This site poses a problem of mixed chemistry: its helices expose aliphatic and aromatic side chains right beside acidic and basic ones, so a binder must cover the oily surface without stranding a charge. The target is an RNA polymerase sigma-70 region 2 domain-containing protein from Eubacteriales, and the binder is a nanobody. All structures and binding effects described here are computed, not measured.

Target sequence: MKPPLKMLIEKYRNNLYTAAFNVCKNAQDAEDVVQDTFLQYWSQKKEFETEQHIRAWLLRVAINKAKNKNNTFFQAKRVPAGGLYGNPGLPVGGVVRIV

Starting nanobody: QVQLQESGGGLVQAGGSLRLSCAASGSIDDDVLVGWYRQAPGKQRELVAHSLNDLLIRYADSVKGRFTISRDNAKNTVYLQMNSLKPEDTAVYYCNAQEQTSSGDIEDYWGQGTQVTVSS

Modelled complex:
């Protein structure tokens, strides 16, 4: 099943925000995580058997993205020469906000 | 194949306003990610704003509160209202649309660009 994205946003955005904020402790980062999570849902090809599986997937992705926000300050990761920026959900110079 | 055509660019004084339009040759609905990007001379292209339906709307920090993306699905048109323009907003502005195919792949379409020049 793949329900309308607007329905999922209306139903789960607050749950995702709370889960992300509990991990990253930053309101702006949590907002960015929520939007990126729904964009990833939109862009991926997987169909789910139940809405409960969708909710679990959304929460897992949001929590993982929030953990990655906490880890962006470690240095020593090498960036490939001439490579694209390492944040797959963020275009160069872009900031994600839910209106 | 979707074709995008921008209009509304031009020369404007700092503090002024412009409204960009992007006409699409195909249907744009809530499942089409639409957006505006800009590229100034010697710089990389950057996101200005994008919208997937009316609930997922993103703005660059440099334009938040001054620019508004909107869409009229009945007219297959995307808009960028640009207020309180600054010289640093000078760039070529590009319309973008991303559409999912029936196989789940994403197709990416770009317009030719429209020049916006903000004088002091």
């Amino acid at each position: 099943m793949k329900p309308p994205l607007k329905m999922l946003i209306e139903k789960y955005r607050n749950n995702l925000y709370t889960a992300a904020f509990n991990v990253c402790k930053n309101a702006q980062d949590a907002e960015d995580v929520v939007q990126d999570t729904f964009l990833q849902y939109w862009s991926q090809k997987k169909e789910f058997e139940t809405e409960q599986h969708i909710r679990a997937w959304l929460l897992r992705v949001a929590i993982n993205k929030a953990k990655n926000k906490n880890n962006t300050f470690f240095q020593a990761k090498r960036v490939p020469a001439g490579g694209l920026y390492g944040n797959p959900g963020l275009p160069v110079g872009g900031v994600v906000r839910i209106v | 194949q979707v074709q995008l055509q921008e209009s509304g660019g031009g020369l404007v004084q700092a503090g002024g306003s412009l409204r960009l339009s992007c006409a699409a040759s195909g249907s744009i609905d809530d499942d089409v990610l639409v957006g505006w990007y800009r590229q100034a001379p010697g710089k990389q292209r950057e996101l200005v704003a994008h919208s997937l339906n009316d609930l997922l709307i993103r703005y660059a920090d440099s334009v938040k509160g001054r620019f508004t993306i909107s869409r009229d699905n009945a007219k297959n048109t995307v808009y960028l209202q640009m207020n309180s323009l600054k010289p640093e907003d000078t760039a070529v502005y590009y319309c973008n649309a991303q559409e999912q195919t029936s196989s789940g792949d994403i197709e990416d379409y770009w317009g030719q660009g429209t020049q916006v020049t903000v004088s002091s």

Numbering is sequential along each chain, not an antibody scheme. Mutations are always in the nanobody, and three-letter names denote target residues unless marked as the binder's.

The first candidate changes leucine 56 to glutamine, tyrosine 59 to proline and glycine 104 to asparagine. The leucine packs against Ile9, Phe38, Leu39 and Ile98; the others are peripheral. Predicted affinity is lower than the starting design's, with no reliable pose. Proline may distort the CDR2 backbone.

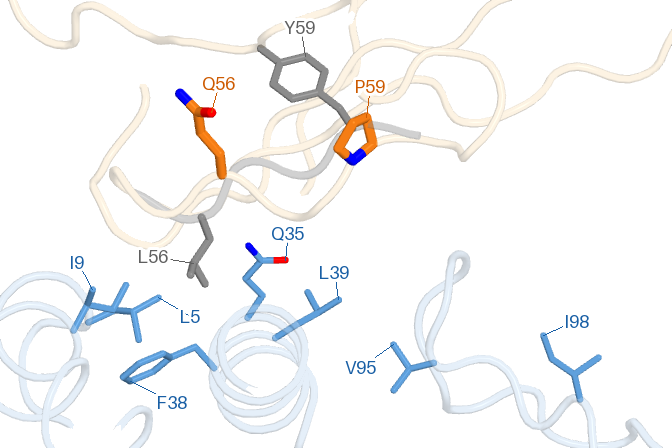
Leucine 56 to glutamine and tyrosine 59 to proline near Ile9, Phe38 and Val95, with old side chains gray, new ones orange and target residues blue. These views use one predicted model apiece and draw its polar contacts as dashes; some don't hold up in repeat predictions, and the text doesn't count them.

Next come leucine 33 to arginine and isoleucine 57 to lysine, at positions touching Trp42 and Gln35 respectively. Predicted affinity decreases sharply, and the binding mode becomes uncertain. Burying new charges is a plausible cost.

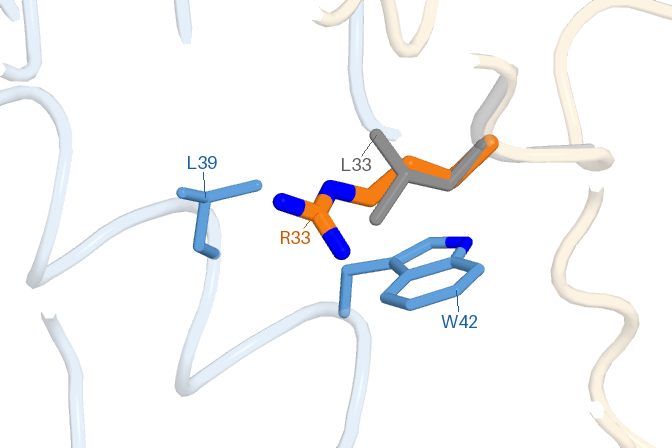
Leucine 33 to arginine, overlaid on the earlier pose, beside Leu39 and Trp42.

Asparagine 53 to threonine alters a contact with Lys6, while glutamine 98 to leucine replaces a residue grazing Trp42. Predicted affinity is higher, making this the current lead. The threonine also reaches Leu5, the leucine packs against Trp42, and binder Leu33 and Leu52 gain Leu39. Better nonpolar coverage probably outweighs a lost salt bridge between binder Asp30 and Lys6.

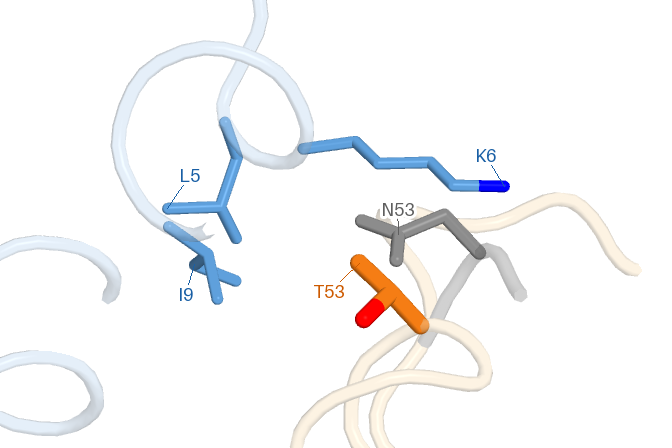
Asparagine 53 to threonine beside Leu5, Lys6 and Ile9.

Aspartate 54 to asparagine and leucine 98 to isoleucine change the partners of Lys6 and Trp42. The candidate scores below the current lead. Isoleucine still meets Trp42, but the neutral amide loses Lys6, suggesting that the salt bridge matters.

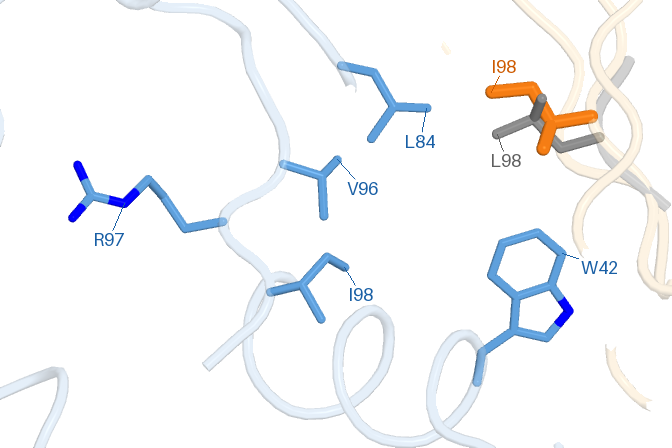
Leucine 98 to isoleucine near Trp42 and Leu84.

The next candidate combines leucine 33 to isoleucine, leucine 55 to methionine and glycine 104 to serine. The first leucine covers Leu39 and Trp42, the second lies along Lys6, Ile9 and Glu10, and the glycine skims Lys45. Predicted affinity decreases. The pose shifts but these contacts survive, leaving the result unexplained.

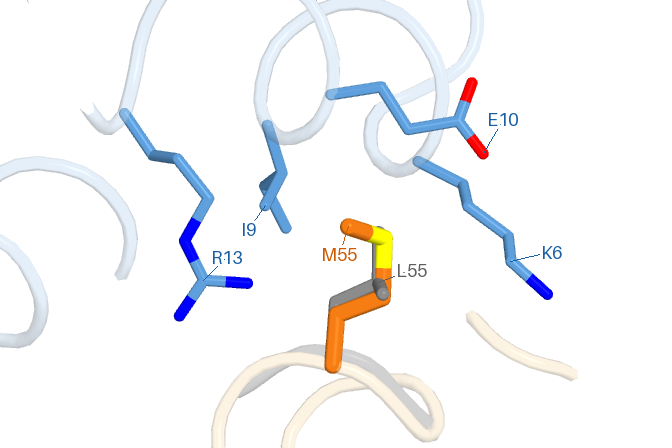
Leucine 55 to methionine beside Lys6, Ile9, Glu10 and Arg13.

Aspartate 29 to threonine, at a position with no stable contact, accompanies leucine 56 to asparagine and glutamine 100 to lysine. The leucine touches Ile9, Gln35 and Phe38; the glutamine hydrogen-bonds to the Trp42 backbone. The set is predicted to be advantageous and becomes the current lead. Asparagine bonds to the Gln35 backbone, and lysine to the backbones of both Trp42 and Gln44. These bonds may offset lost packing and the like charge of nearby Lys2.

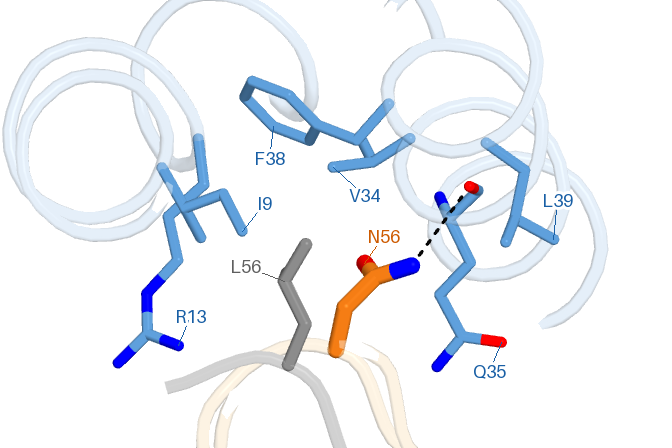
Leucine 56 to asparagine near Ile9, Gln35 and Phe38.

Another candidate carries aspartate 31 to phenylalanine, arginine 58 to histidine and isoleucine 106 to leucine. The aspartate makes a backbone hydrogen bond with Trp42, the arginine engages Asp32, Gln35 and Asp36, and the isoleucine touches Trp42, Ser43 and Tyr85. It scores far below the current lead, without a dependable pose. Histidine, shorter and mostly neutral, probably cannot replace the Asp36 salt bridge.

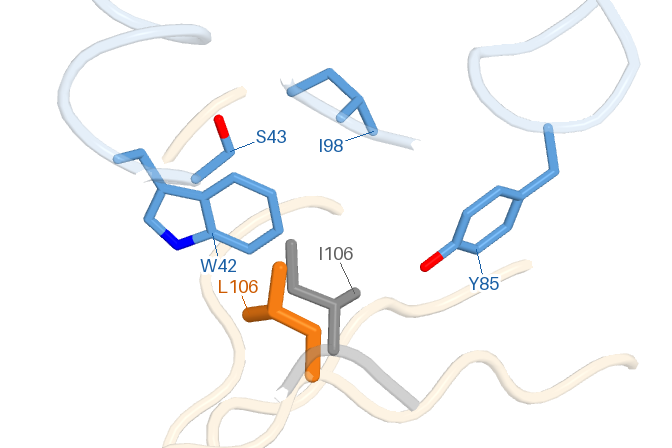
Isoleucine 106 to leucine, overlaid on the earlier pose, near Trp42, Ser43 and Tyr85.

Threonine 53 to valine and leucine 55 to isoleucine, both against the Lys6 helix, join leucine 98 to phenylalanine, against Trp42, Leu84 and Tyr85. Predicted affinity is lower. Valine gains Ile9, but isoleucine loses Lys6 and Glu10, and phenylalanine loses Tyr85. Branching near the backbone may fit position 55 poorly.

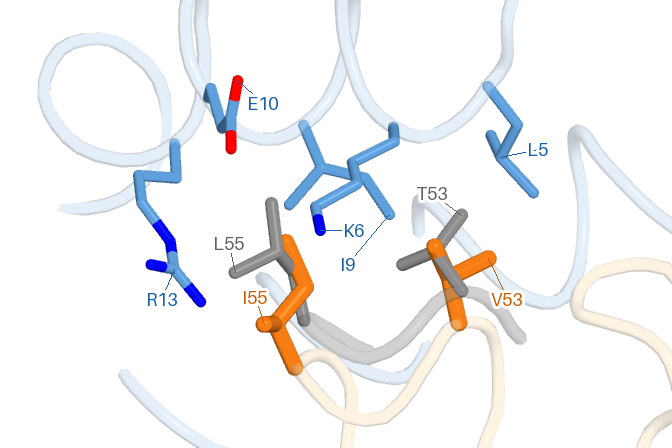
Leucine 55 to isoleucine and threonine 53 to valine near Leu5, Lys6 and Ile9.

Threonine 53 to isoleucine and leucine 55 to glycine revisit that helix, together with arginine 58 to leucine opposite Asp36. The combination is expected to hurt badly, and no trustworthy pose emerges. Glycine offers no side chain for packing, and leucine cannot pair with an acid.

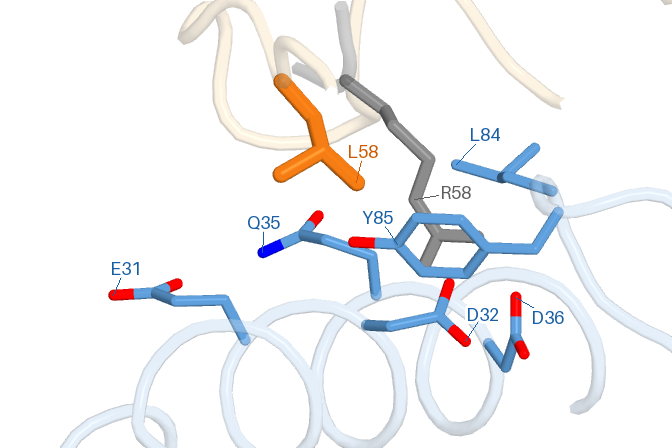
Arginine 58 to leucine near Asp32, Gln35 and Asp36.

Aspartate 31 to valine, leucine 55 to isoleucine and aspartate 108 to serine affect contacts with Trp42, the Lys6 helix and Tyr85 respectively. Predicted affinity is much lower. With the pose unresolved, the cause is unclear.

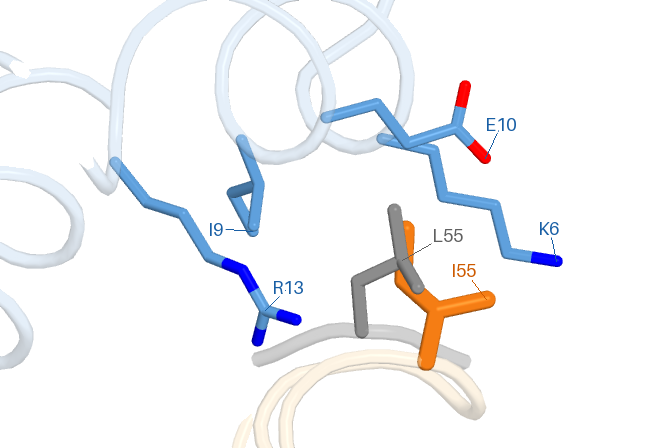
Leucine 55 to isoleucine beside Lys6, Ile9, Glu10 and Arg13.

Leucine 55 to isoleucine recurs with aspartate 30 to tyrosine, which replaces a faint contact with Leu5 and Lys6, and isoleucine 57 to leucine, whose backbone bonds to Gln35. This scores below the current lead. Tyrosine finds no partner, position 55 loses its backbone bond with Arg13, and binder Arg58 loses its bond to Gln35 and nears Lys69. The shifted pose may suit CDR2 less well.

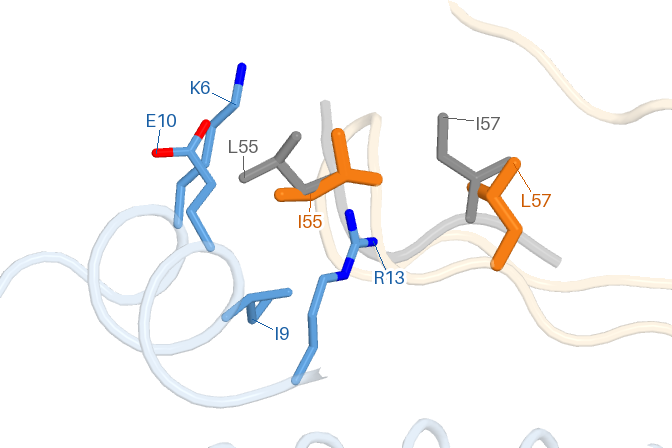
Leucine 55 to isoleucine and isoleucine 57 to leucine, with Lys6, Ile9 and Arg13.

Aspartate 54 to serine and leucine 55 to isoleucine, both facing Lys6, come with lysine 100 to glutamine, facing Trp42 and Gln44. Predicted affinity decreases steeply, and the model settles on no clear pose. Removing the charge opposite Lys6 is again a suspect.

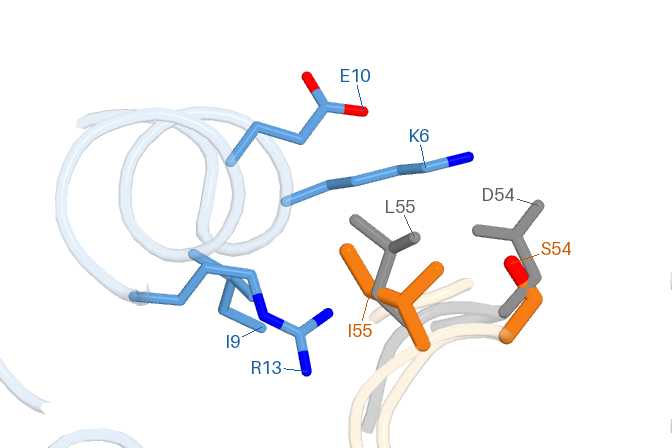
Leucine 55 to isoleucine and aspartate 54 to serine near Lys6, Ile9 and Glu10.

Aspartate 54 to leucine, isoleucine 57 to histidine and aspartate 108 to glutamate change the partners of Lys6, Gln35 and Tyr85. They are predicted to be very damaging. Histidine keeps the backbone bond, but the other positions lose contact. Binder Arg58 also approaches Lys69, and binder Asp61 approaches Asp32, so repulsion may compound the missing salt bridge.

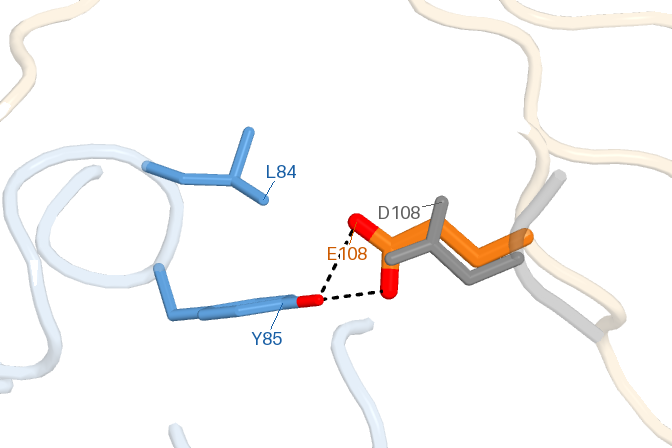
Aspartate 108 to glutamate near Leu84 and Tyr85.

Leucine 52 to arginine replaces a residue nestled among Leu5, Leu39 and Trp42, and threonine 53 to serine one against Leu5 and Lys6. Predicted affinity is far lower, with no convincing pose. That oily pocket likely rejects a charge, while serine offers less packing.

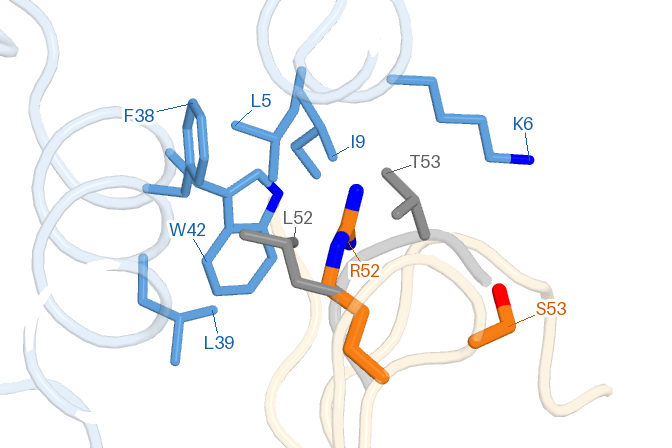
Leucine 52 to arginine and threonine 53 to serine near Leu5, Leu39 and Trp42.

Aspartate 30 to tyrosine, on the fringe by Lys6, returns with leucine 52 to isoleucine and leucine 98 to valine, both against Trp42. The candidate scores far below the current lead. Isoleucine keeps its partners, tyrosine has none, and valine loses Leu84 and Tyr85. Altered shape around Trp42 may contribute, though the contacts hardly explain so large a drop.

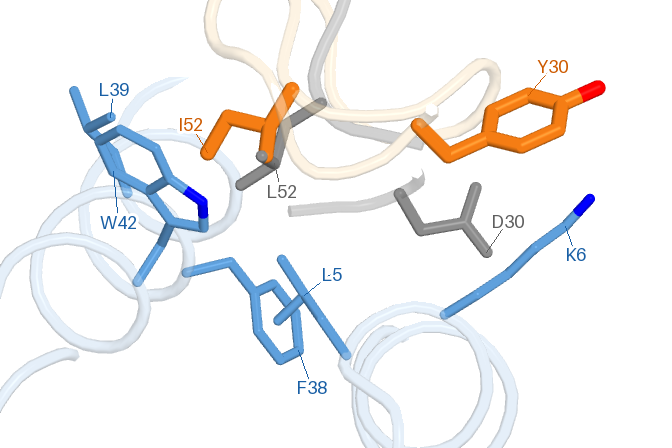
Leucine 52 to isoleucine and aspartate 30 to tyrosine near Leu5, Lys6 and Trp42.

Aspartate 31 to threonine and isoleucine 106 to methionine, both at Trp42, accompany aspartate 105 to glutamate, which pairs with Lys45. Predicted affinity decreases greatly. Most contacts persist, although methionine misses Tyr85 and binder Arg58 loses its Gln35 bond. The size of the effect has no evident explanation.

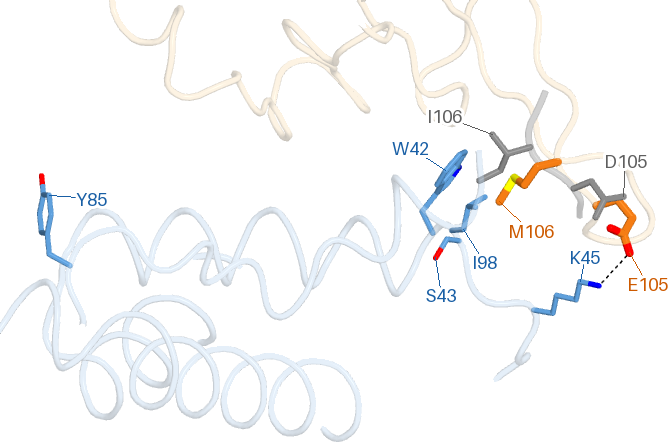
Isoleucine 106 to methionine and aspartate 105 to glutamate near Trp42, Ser43 and Lys45.

Leucine 33 to glutamine, over Leu39 and Trp42, is paired with aspartate 54 to leucine, opposite Lys6. The pair is expected to hurt severely. Glutamine retains only Trp42, and both position 54 and binder Thr53 lose Lys6. Each mutation seems mismatched, one polar against a nonpolar patch and the other nonpolar against a charge.

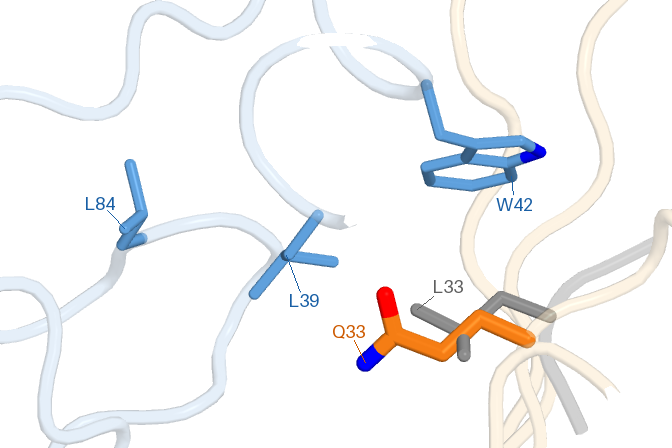
Leucine 33 to glutamine near Leu39, Trp42 and Leu84.

Leucine 98 to valine and lysine 100 to proline alter residues packed against Trp42, the lysine also bonding to the target backbone. Predicted affinity is lower. Both still touch Trp42, but the hydrogen bonds vanish, binder Asp105 loses Lys45, and binder Ile106 loses Trp42 and Ser43. Proline cannot donate a hydrogen bond and may reshape CDR3.

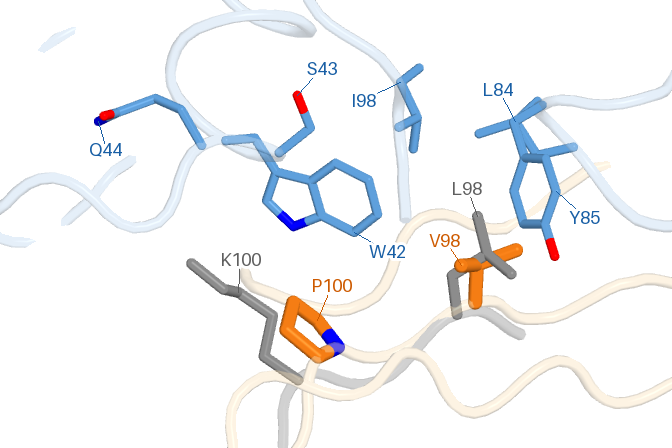
Leucine 98 to valine and lysine 100 to proline near Trp42, Ser43 and Gln44.

Valine 32 to threonine and glutamate 99 to arginine, neither at a stable contact, join aspartate 108 to glutamate, at Tyr85. Predicted affinity increases, and this becomes the current lead. The pose shifts, but the threonine and arginine remain out of contact and Glu108 of the binder only brushes Gly94, Val95 and Val96. Any benefit may be indirect, through loop shape or overall charge.

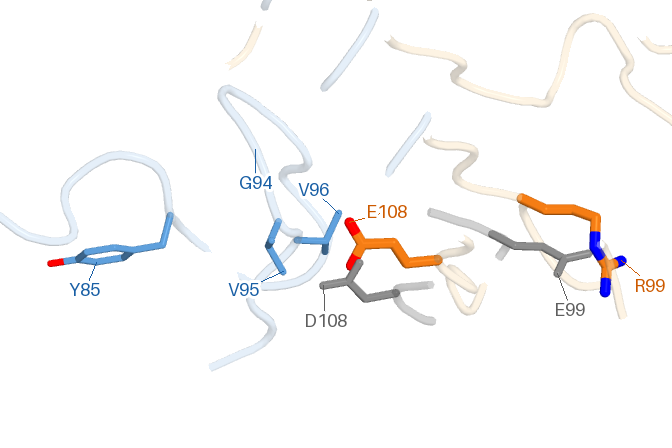
Aspartate 108 to glutamate and glutamate 99 to arginine near Tyr85, Gly94, Val95 and Val96.

That candidate is the best overall, with a confidently modelled interface and predicted affinity far above the start. It carries the mutations at 53 and 98, at 29, 56 and 100, and at 32, 99 and 108. None was tested alone, so credit belongs to the groups.

Final nanobody: QVQLQESGGGLVQAGGSLRLSCAASGSITDDTLVGWYRQAPGKQRELVAHSLTDLNIRYADSVKGRFTISRDNAKNTVYLQMNSLKPEDTAVYYCNALRKTSSGDIEEYWGQGTQVTVSS

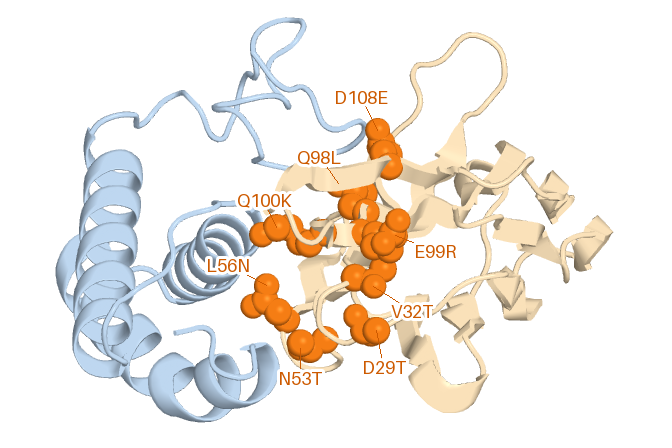
The final complex, target pale blue and binder pale orange, with side chains that differ from the start as orange spheres.

The predictions favor nonpolar coverage of Leu5, Leu39 and Trp42 by binder leucines at 33, 52 and 98 and isoleucine at 106, with threonine at 53 and leucine at 55 along Lys6 and Ile9. Around this core they favor complementary charges: binder Asp54 for Lys6, binder Arg58 for Asp32 and Asp36, and binder Asp105 for Lys45. Hydrogen-bond donors suit the exposed target backbone, with asparagine at 56 reaching Gln35 and lysine at 100 reaching Trp42 and Gln44.

They disfavor charged or polar replacements at 33 and 52, removal of the charge at 54 or 58, and the prolines tried in the loops. Even conservative swaps deserve caution, since every candidate that exchanges a leucine at 33, 52, 55 or 98 for isoleucine or valine scores below the lead it came from.